Biochemist: We have a nanobody and its target, a globin from Biomphalaria.

Target sequence: MSLSDADKKALDASWKKLTAGADGKKNAGINLVLWMFANVPNMRAQFSKFNANQSDDALKGDAEFIKQVNVIVAALDGLLQSVNNPGQLQANLDKLAKSHVNLKIGLEFFGPLQQNIHSFIESALGVGAGSDEPKAWGNLIAAFNETLKKA

Starting binder: EVQLVESGGGLVQPGGSLRLSCAASGFDFQFYNMSWVRQAPGKGLEWVATITFYLGKTDYVDSVKGRFTISRDNAKKSLYLQMNSLRAEDTAVYYCAAARGKESYYGLNFEYRGQGTLVTVSS

A model of the two together, with the target as the first chain:
């Protein structure tokens, strides 16, 4: 995976903002997944390990929902920690892709995420579609998804 | 059914204060960027302020910075605008508006907008 220097800078800065505070990574994942549920048709149906049609409050208390959110967040966090090391990044991508196939949180989530992550970032950060942050996140997810397709 | 219902408008003297409220229903309020827009008599819509979902980042038109404060309460599905140091030029109908991430709220391209509440600032 090859990200520009602008992409890496935008990813680092935005991830820090999104994950700020106590339980910041978990909260970022909860907000992302619930946002995807609200904004992406048929997204809830991709999750079979918990009742995805529960209210948002009930989902936040559902242990299996939280487990799957943490898997998604760990994937994103692992990618971000590796963006400055292309050799290590590919090894991490391969490991994460294998673990997601085994947990069945692969392209069923990350495919729609590729198409929608820019909107989530634009909305959460209050930035426009031409901004560095939405573009960088789109590039990152696209790279991860290419690895998932090969796994 | 989507509803945005504004309240809190009224007649106030220059220098006074008002607090506007907007009660939202029928959509996933917590995932929308929420804005106040206003329309002065005989003029077009003007964006006033926005608060983003999740991170709660705020932005204001220059003419109200330091005087107006936008806030939201996702549990109550409510949006607020605290208006201090009101001026005659703030006289307008104020609308609560909602946009999902692809909309440009600076361009007034909202998915939902309420019916408005009148604020009159007059001596």

How does the binder sit?

Structural biologist: Numbering each chain sequentially, its CDR1 rests against target Leu34, Trp35 and Ala38, while CDR2 meets helical residues including Leu18, Phe120 and Ala124. CDR3 reaches target Asn39 and Ser119. All structures and binding effects here are computed, not measured, and may be mistaken.

Biochemist: Binder Tyr54 touches target Leu18, Ala28 and Asn31, hydrogen-bonding to the Leu18 and Ala28 backbones. How do you rate Tyr54Phe?

Structural biologist: Harmful, the prediction says, and no reliable pose emerges. Losing the hydroxyl that makes those bonds is the likely cost.

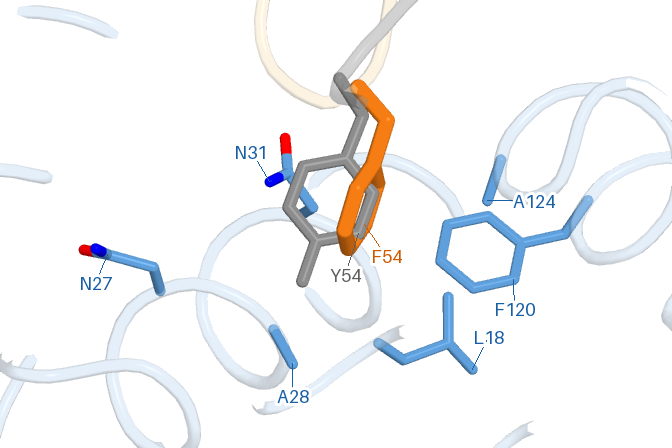
Tyr54Phe, with the old side chain gray, the new one orange, and target residues including Leu18, Ala28 and Asn31 blue. Each close-up shows one of several predicted models, with close polar atoms joined by dashes; a bond that most other predictions lack is treated as absent in the text.

Biochemist: Binder Asn33 hydrogen-bonds to the side chain and backbone of target Ser123. Could Asn33Asp together with Tyr54Phe tighten the hold?

Structural biologist: No, a far looser hold is predicted, with uncertain placement. This is worse than Tyr54Phe alone, perhaps because aspartate cannot donate a hydrogen bond as asparagine does.

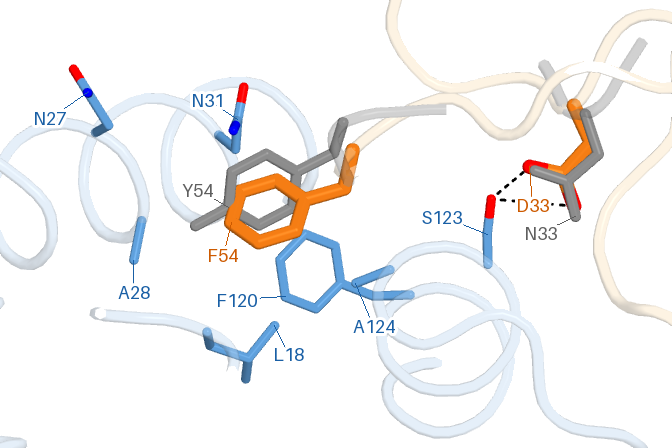
Asn33Asp and Tyr54Phe with target Leu18, Ala28 and Ser123.

Biochemist: At that same Ser123 contact, does Asn33Trp favour binding or disfavour it?

Structural biologist: Disfavours it, as modelled. The pose is unresolved, but tryptophan may be too bulky for this polar contact.

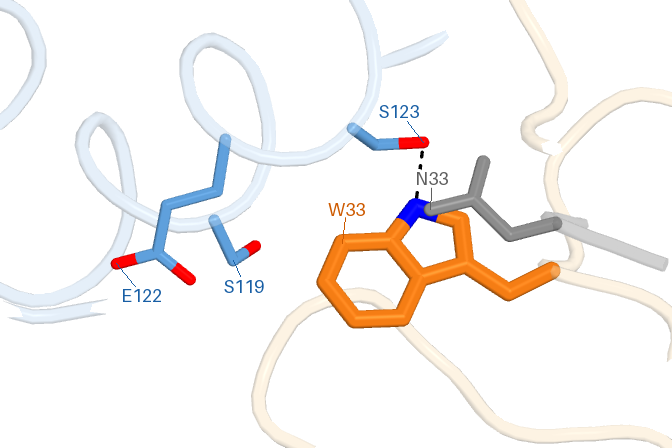
Asn33Trp with target Ser119, Glu122 and Ser123.

Biochemist: Binder Gln30 hydrogen-bonds to target Asp56. Rate Gln30Tyr.

Structural biologist: Expected to harm binding. Without a dependable pose, I can only suggest that rigid tyrosine cannot reach Asp56 as flexible glutamine does.

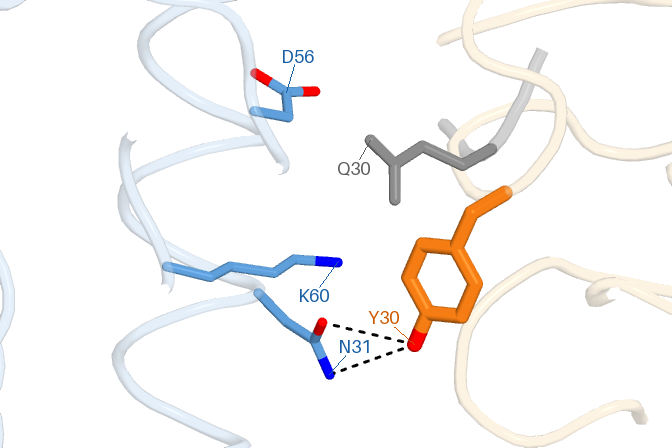
Gln30Tyr with target Asn31, Asp56 and Lys60.

Biochemist: Binder Phe53 lies against target Trp35, Phe120, Ser123 and Ala124. Could Phe53Val grip more tightly?

Structural biologist: No, the computed grip is much weaker, and the binder finds no convincing position. Valine is hydrophobic but probably too short to span that patch.

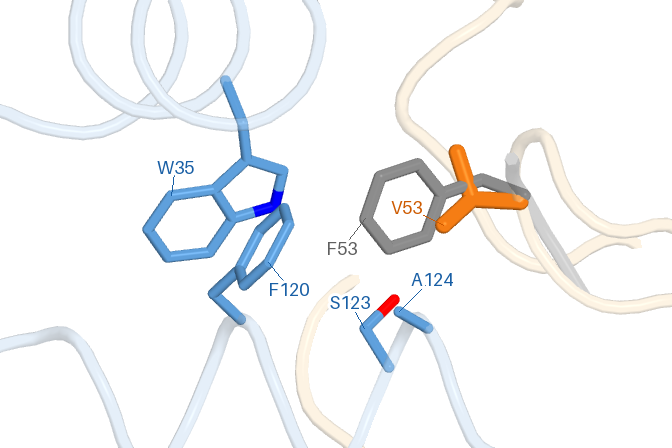
Phe53Val, laid onto the earlier pose, with target Trp35, Phe120 and Ala124.

Biochemist: Binder Phe31 covers target Leu34, Trp35 and Ala38. Does Phe31His favour binding or disfavour it?

Structural biologist: The prediction disfavours it and leaves the pose unclear. A smaller, more polar ring presumably suits these greasy neighbours less well.

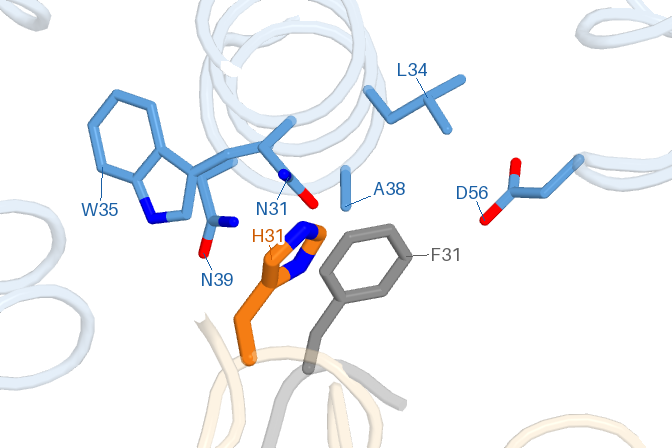
Phe31His with target Leu34, Trp35 and Ala38.

Biochemist: Still in the starting binder, Leu55 contacts target Leu18 and Ala124. How does Leu55Phe rate?

Structural biologist: Strongly beneficial in the prediction, so this becomes the working design. Phe55 only grazes target Lys17, Leu18 and Ala124, but the pose shifts. Binder Asp28 now hydrogen-bonds to target Asn39, and the binder's Phe31 backbone to target Ser123. Binder Tyr54 trades its Ala28 contacts for packing against Ala124, and Phe53 leaves target Trp35. The gain may come from this reseating more than from the ring's own contacts.

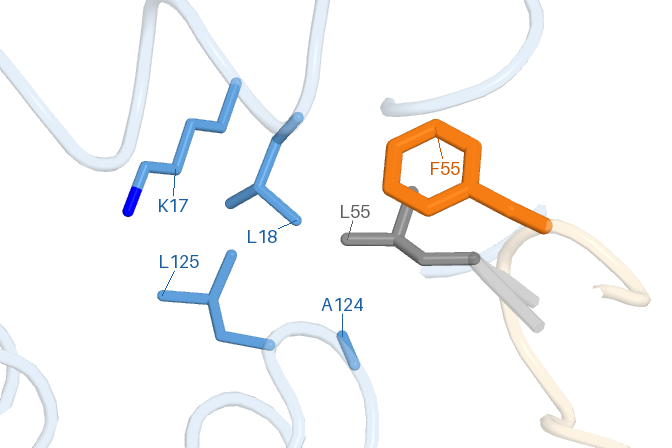
Leu55Phe with target Lys17, Leu18 and Ala124.

Biochemist: Binder Phe53 still meets target Phe120, Ser123 and Ala124. Could Phe53Gln strengthen the hold?

Structural biologist: No, it is expected to loosen greatly, with no trustworthy pose. As with valine, the likely loss is the broad nonpolar ring.

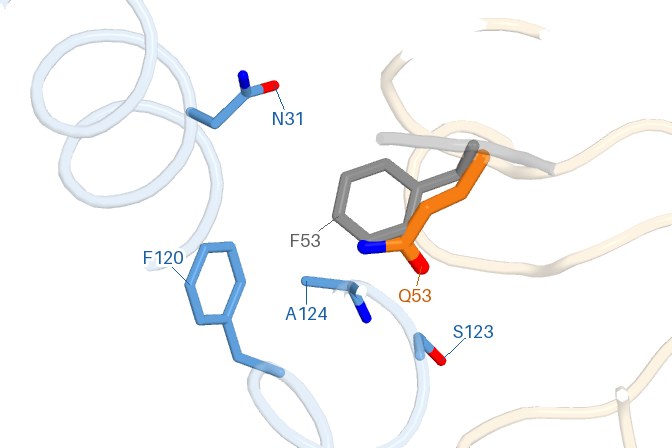
Phe53Gln, laid onto the earlier pose, with target Phe120, Ser123 and Ala124.

Biochemist: Binder Tyr54 now bonds to target Leu18's backbone and touches Leu18, Asn31 and Ala124. Does Tyr54Phe favour or disfavour binding here?

Structural biologist: Disfavours it, as computed. The ring keeps that packing and adds target Ala28 and Phe120, which apparently fails to repay the lost hydrogen bond.

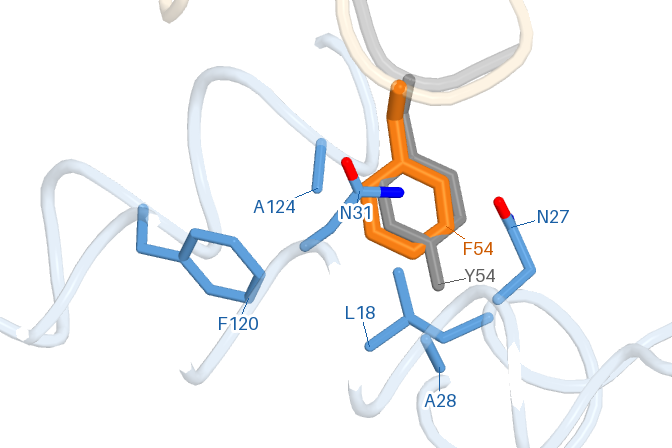
Tyr54Phe with target Leu18, Ala28 and Phe120.

Biochemist: The next step changes that tyrosine and its lightly touching neighbour. Rate Tyr54Met with Phe55Asp.

Structural biologist: Very harmful to predicted binding. Met54 reaches only target Asn31 and Ala124, and Asp55 makes no lasting contact, though binder Phe53 gains Asn31. Lost rings or a charge near Leu18 could be responsible; neither change is isolated.

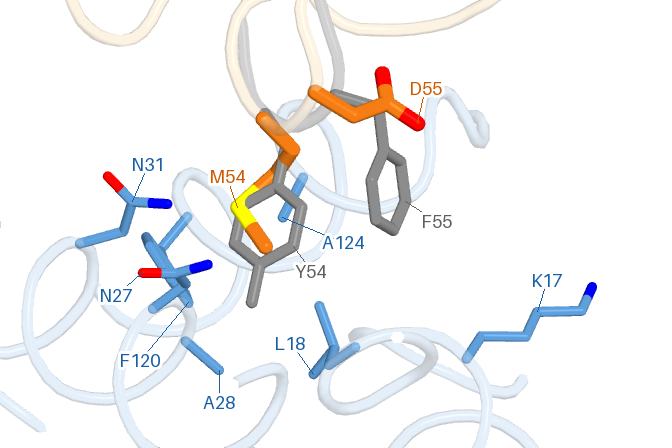
Tyr54Met and Phe55Asp with target Leu18, Asn31 and Ala124.

Biochemist: Binder Tyr32 just brushes target Ser123, while Tyr54 retains its Leu18 bond. Could Tyr32Trp with Tyr54Phe give a tighter hold?

Structural biologist: Yes, a tighter hold is predicted, and both join the working design. Phe54 contacts target Leu18, Ala28, Asn31, Phe120 and Ala124. Binder Phe53 gains Asn31, and binder Arg100 hydrogen-bonds to target Ser123 and the Ser119 backbone. Since Tyr54Phe alone loses ground, Trp32 makes the difference in this pairing. It has no consistent target contact, so it may act by positioning the loops.

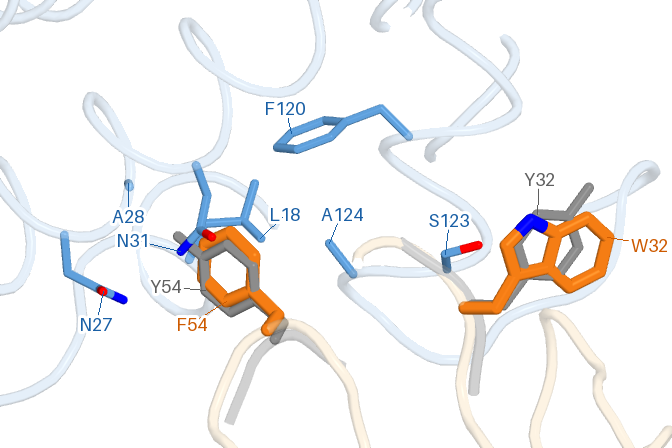
Tyr32Trp and Tyr54Phe with target Leu18, Phe120 and Ser123.

Biochemist: Binder Phe55 now rests on target Leu18, and binder Gly101 skims target Gly126 and Val127. Do Phe55Arg and Gly101Ser together favour binding or disfavour it?

Structural biologist: Neither, it seems from the prediction, so the working design stays. Arg55 hydrogen-bonds to the backbones of target Lys17, Leu18 and Ala20, and Ser101 meets Val127, but binder Phe54 loses Phe120. Gains and losses may cancel.

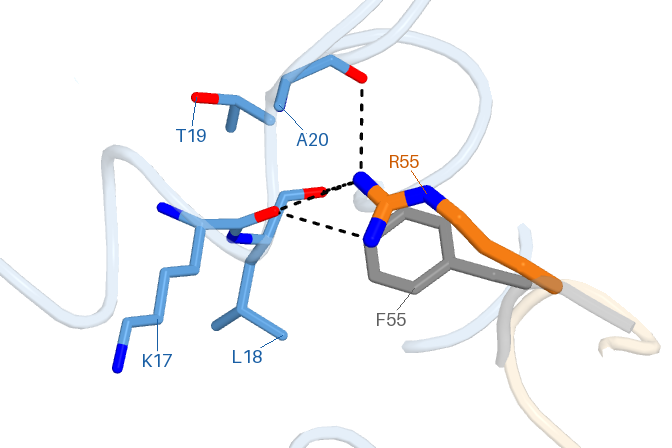
Phe55Arg with target Lys17, Leu18 and Ala20.

Biochemist: Binder Phe31 touches target Leu34 and Trp35, and its backbone bonds to Ser123. Binder Asn33 bonds to that serine's backbone. Rate Phe31Tyr with Asn33Tyr.

Structural biologist: Severely harmful, as modelled, with no settled pose. Crowding at position 33 would fit the tryptophan result, but either change could contribute.

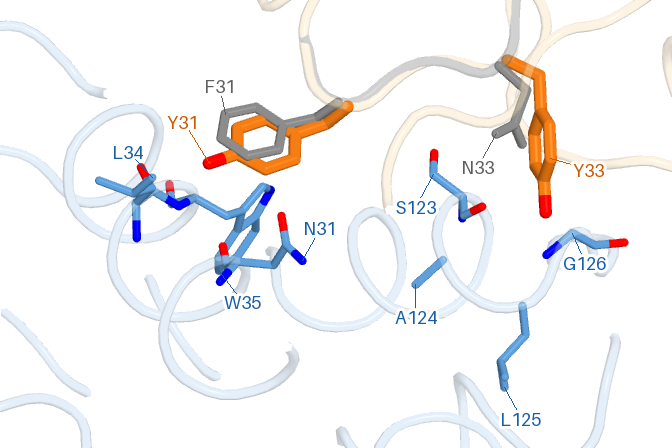
Phe31Tyr and Asn33Tyr, laid onto the earlier pose, with target Leu34, Trp35 and Ser123.

Biochemist: Could Gly101Ser alone, where the binder skims target Gly126 and Val127, tighten the hold?

Structural biologist: Yes, the computed hold is tighter, and the working design takes it. Ser101 nestles against Val127, probably supplying contact that glycine lacks. That suggests Phe55Arg offsets this benefit when they are paired.

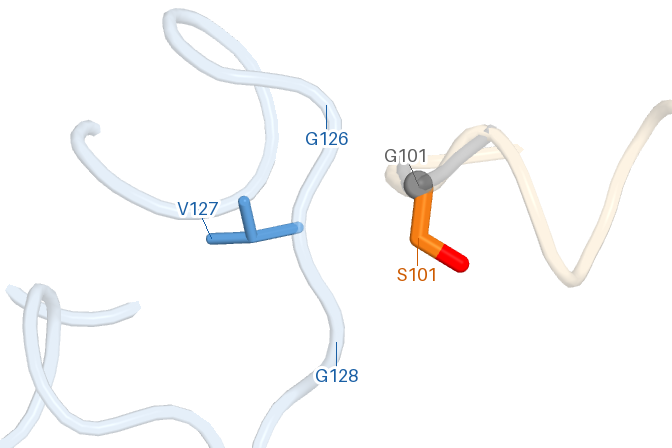
Gly101Ser with target Gly126, Val127 and Gly128.

Biochemist: Binder Arg100 lies along target Ser119, Glu122 and Ser123, bonding to Ser123 and the Ser119 backbone. Does Arg100His favour binding or disfavour it?

Structural biologist: Disfavours it, by prediction. Histidine keeps the packing and the Ser123 bond but loses the bond to Ser119, probably for lack of reach. Arginine's charge may also suit nearby Glu122.

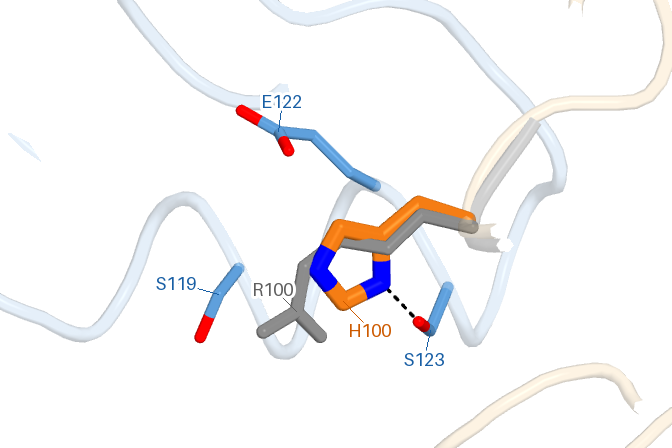
Arg100His with target Ser119, Glu122 and Ser123.

Biochemist: Binder Phe54 sits among target Leu18, Ala28, Asn31, Phe120 and Ala124. How do you rate Phe54Arg?

Structural biologist: Expected to be very harmful. Arginine touches Leu18 and Ala124 and bonds to the target's Lys17 and Ala124 backbones, but gives up the other packing, and binder Lys102 stops packing against target Gly126. Polar bonds seemingly cannot replace a ring in this largely hydrophobic site.

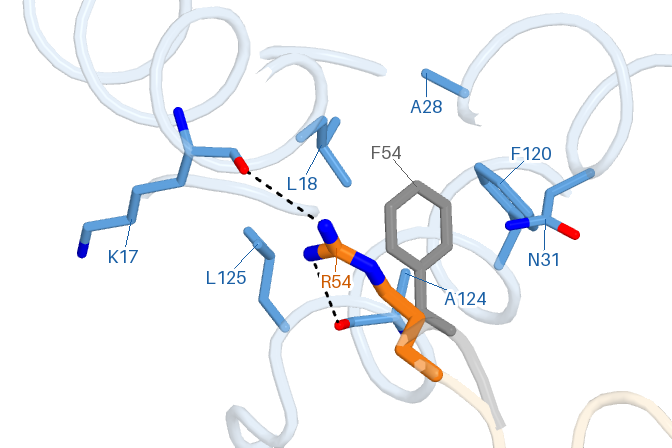
Phe54Arg with target Lys17, Leu18, Phe120 and Ala124.

Biochemist: Which design ranks highest overall?

Structural biologist: The one carrying Tyr32Trp, Tyr54Phe, Leu55Phe and Gly101Ser. Its predicted binding is far better than the start's, with a confidently modelled interface.

Its sequence is: EVQLVESGGGLVQPGGSLRLSCAASGFDFQFWNMSWVRQAPGKGLEWVATITFFFGKTDYVDSVKGRFTISRDNAKKSLYLQMNSLRAEDTAVYYCAAARSKESYYGLNFEYRGQGTLVTVSS

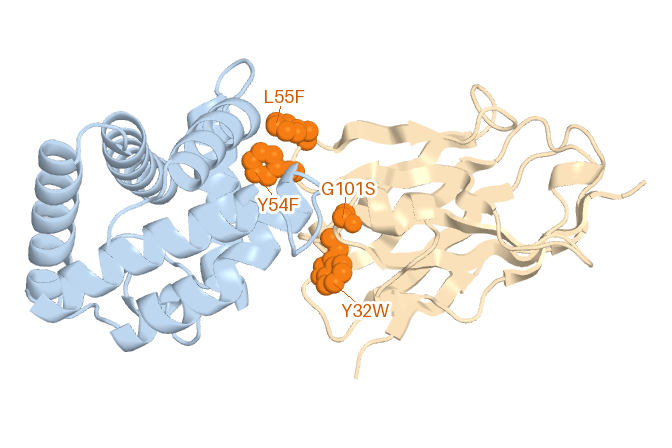
The final complex, with the target pale blue, the binder pale orange, and side chains that differ from the start as orange spheres.

Biochemist: So what does this target want from a binder?

Structural biologist: The predictions favour aromatic rings at binder positions 53 and 54, against the target patch around Leu18, Phe120 and Ala124, and phenylalanine at 31 against target Leu34 and Trp35. Around these they favour polar anchors: binder Asp28 to target Asn39, Asn33 to Ser123, and the long Arg100 to Ser119 and Ser123. Binder Ser101 meets target Val127, beside a backbone bond from Lys102 to target Gly126. Binder Phe55 and Trp32 seem to help largely indirectly.

They argue against small or polar replacements at 53, arginine at 54, bulk or negative charge at 33, tyrosine at 30, and histidine at 31 or 100. Dropping the hydroxyl at 54 comes out ahead only alongside Trp32.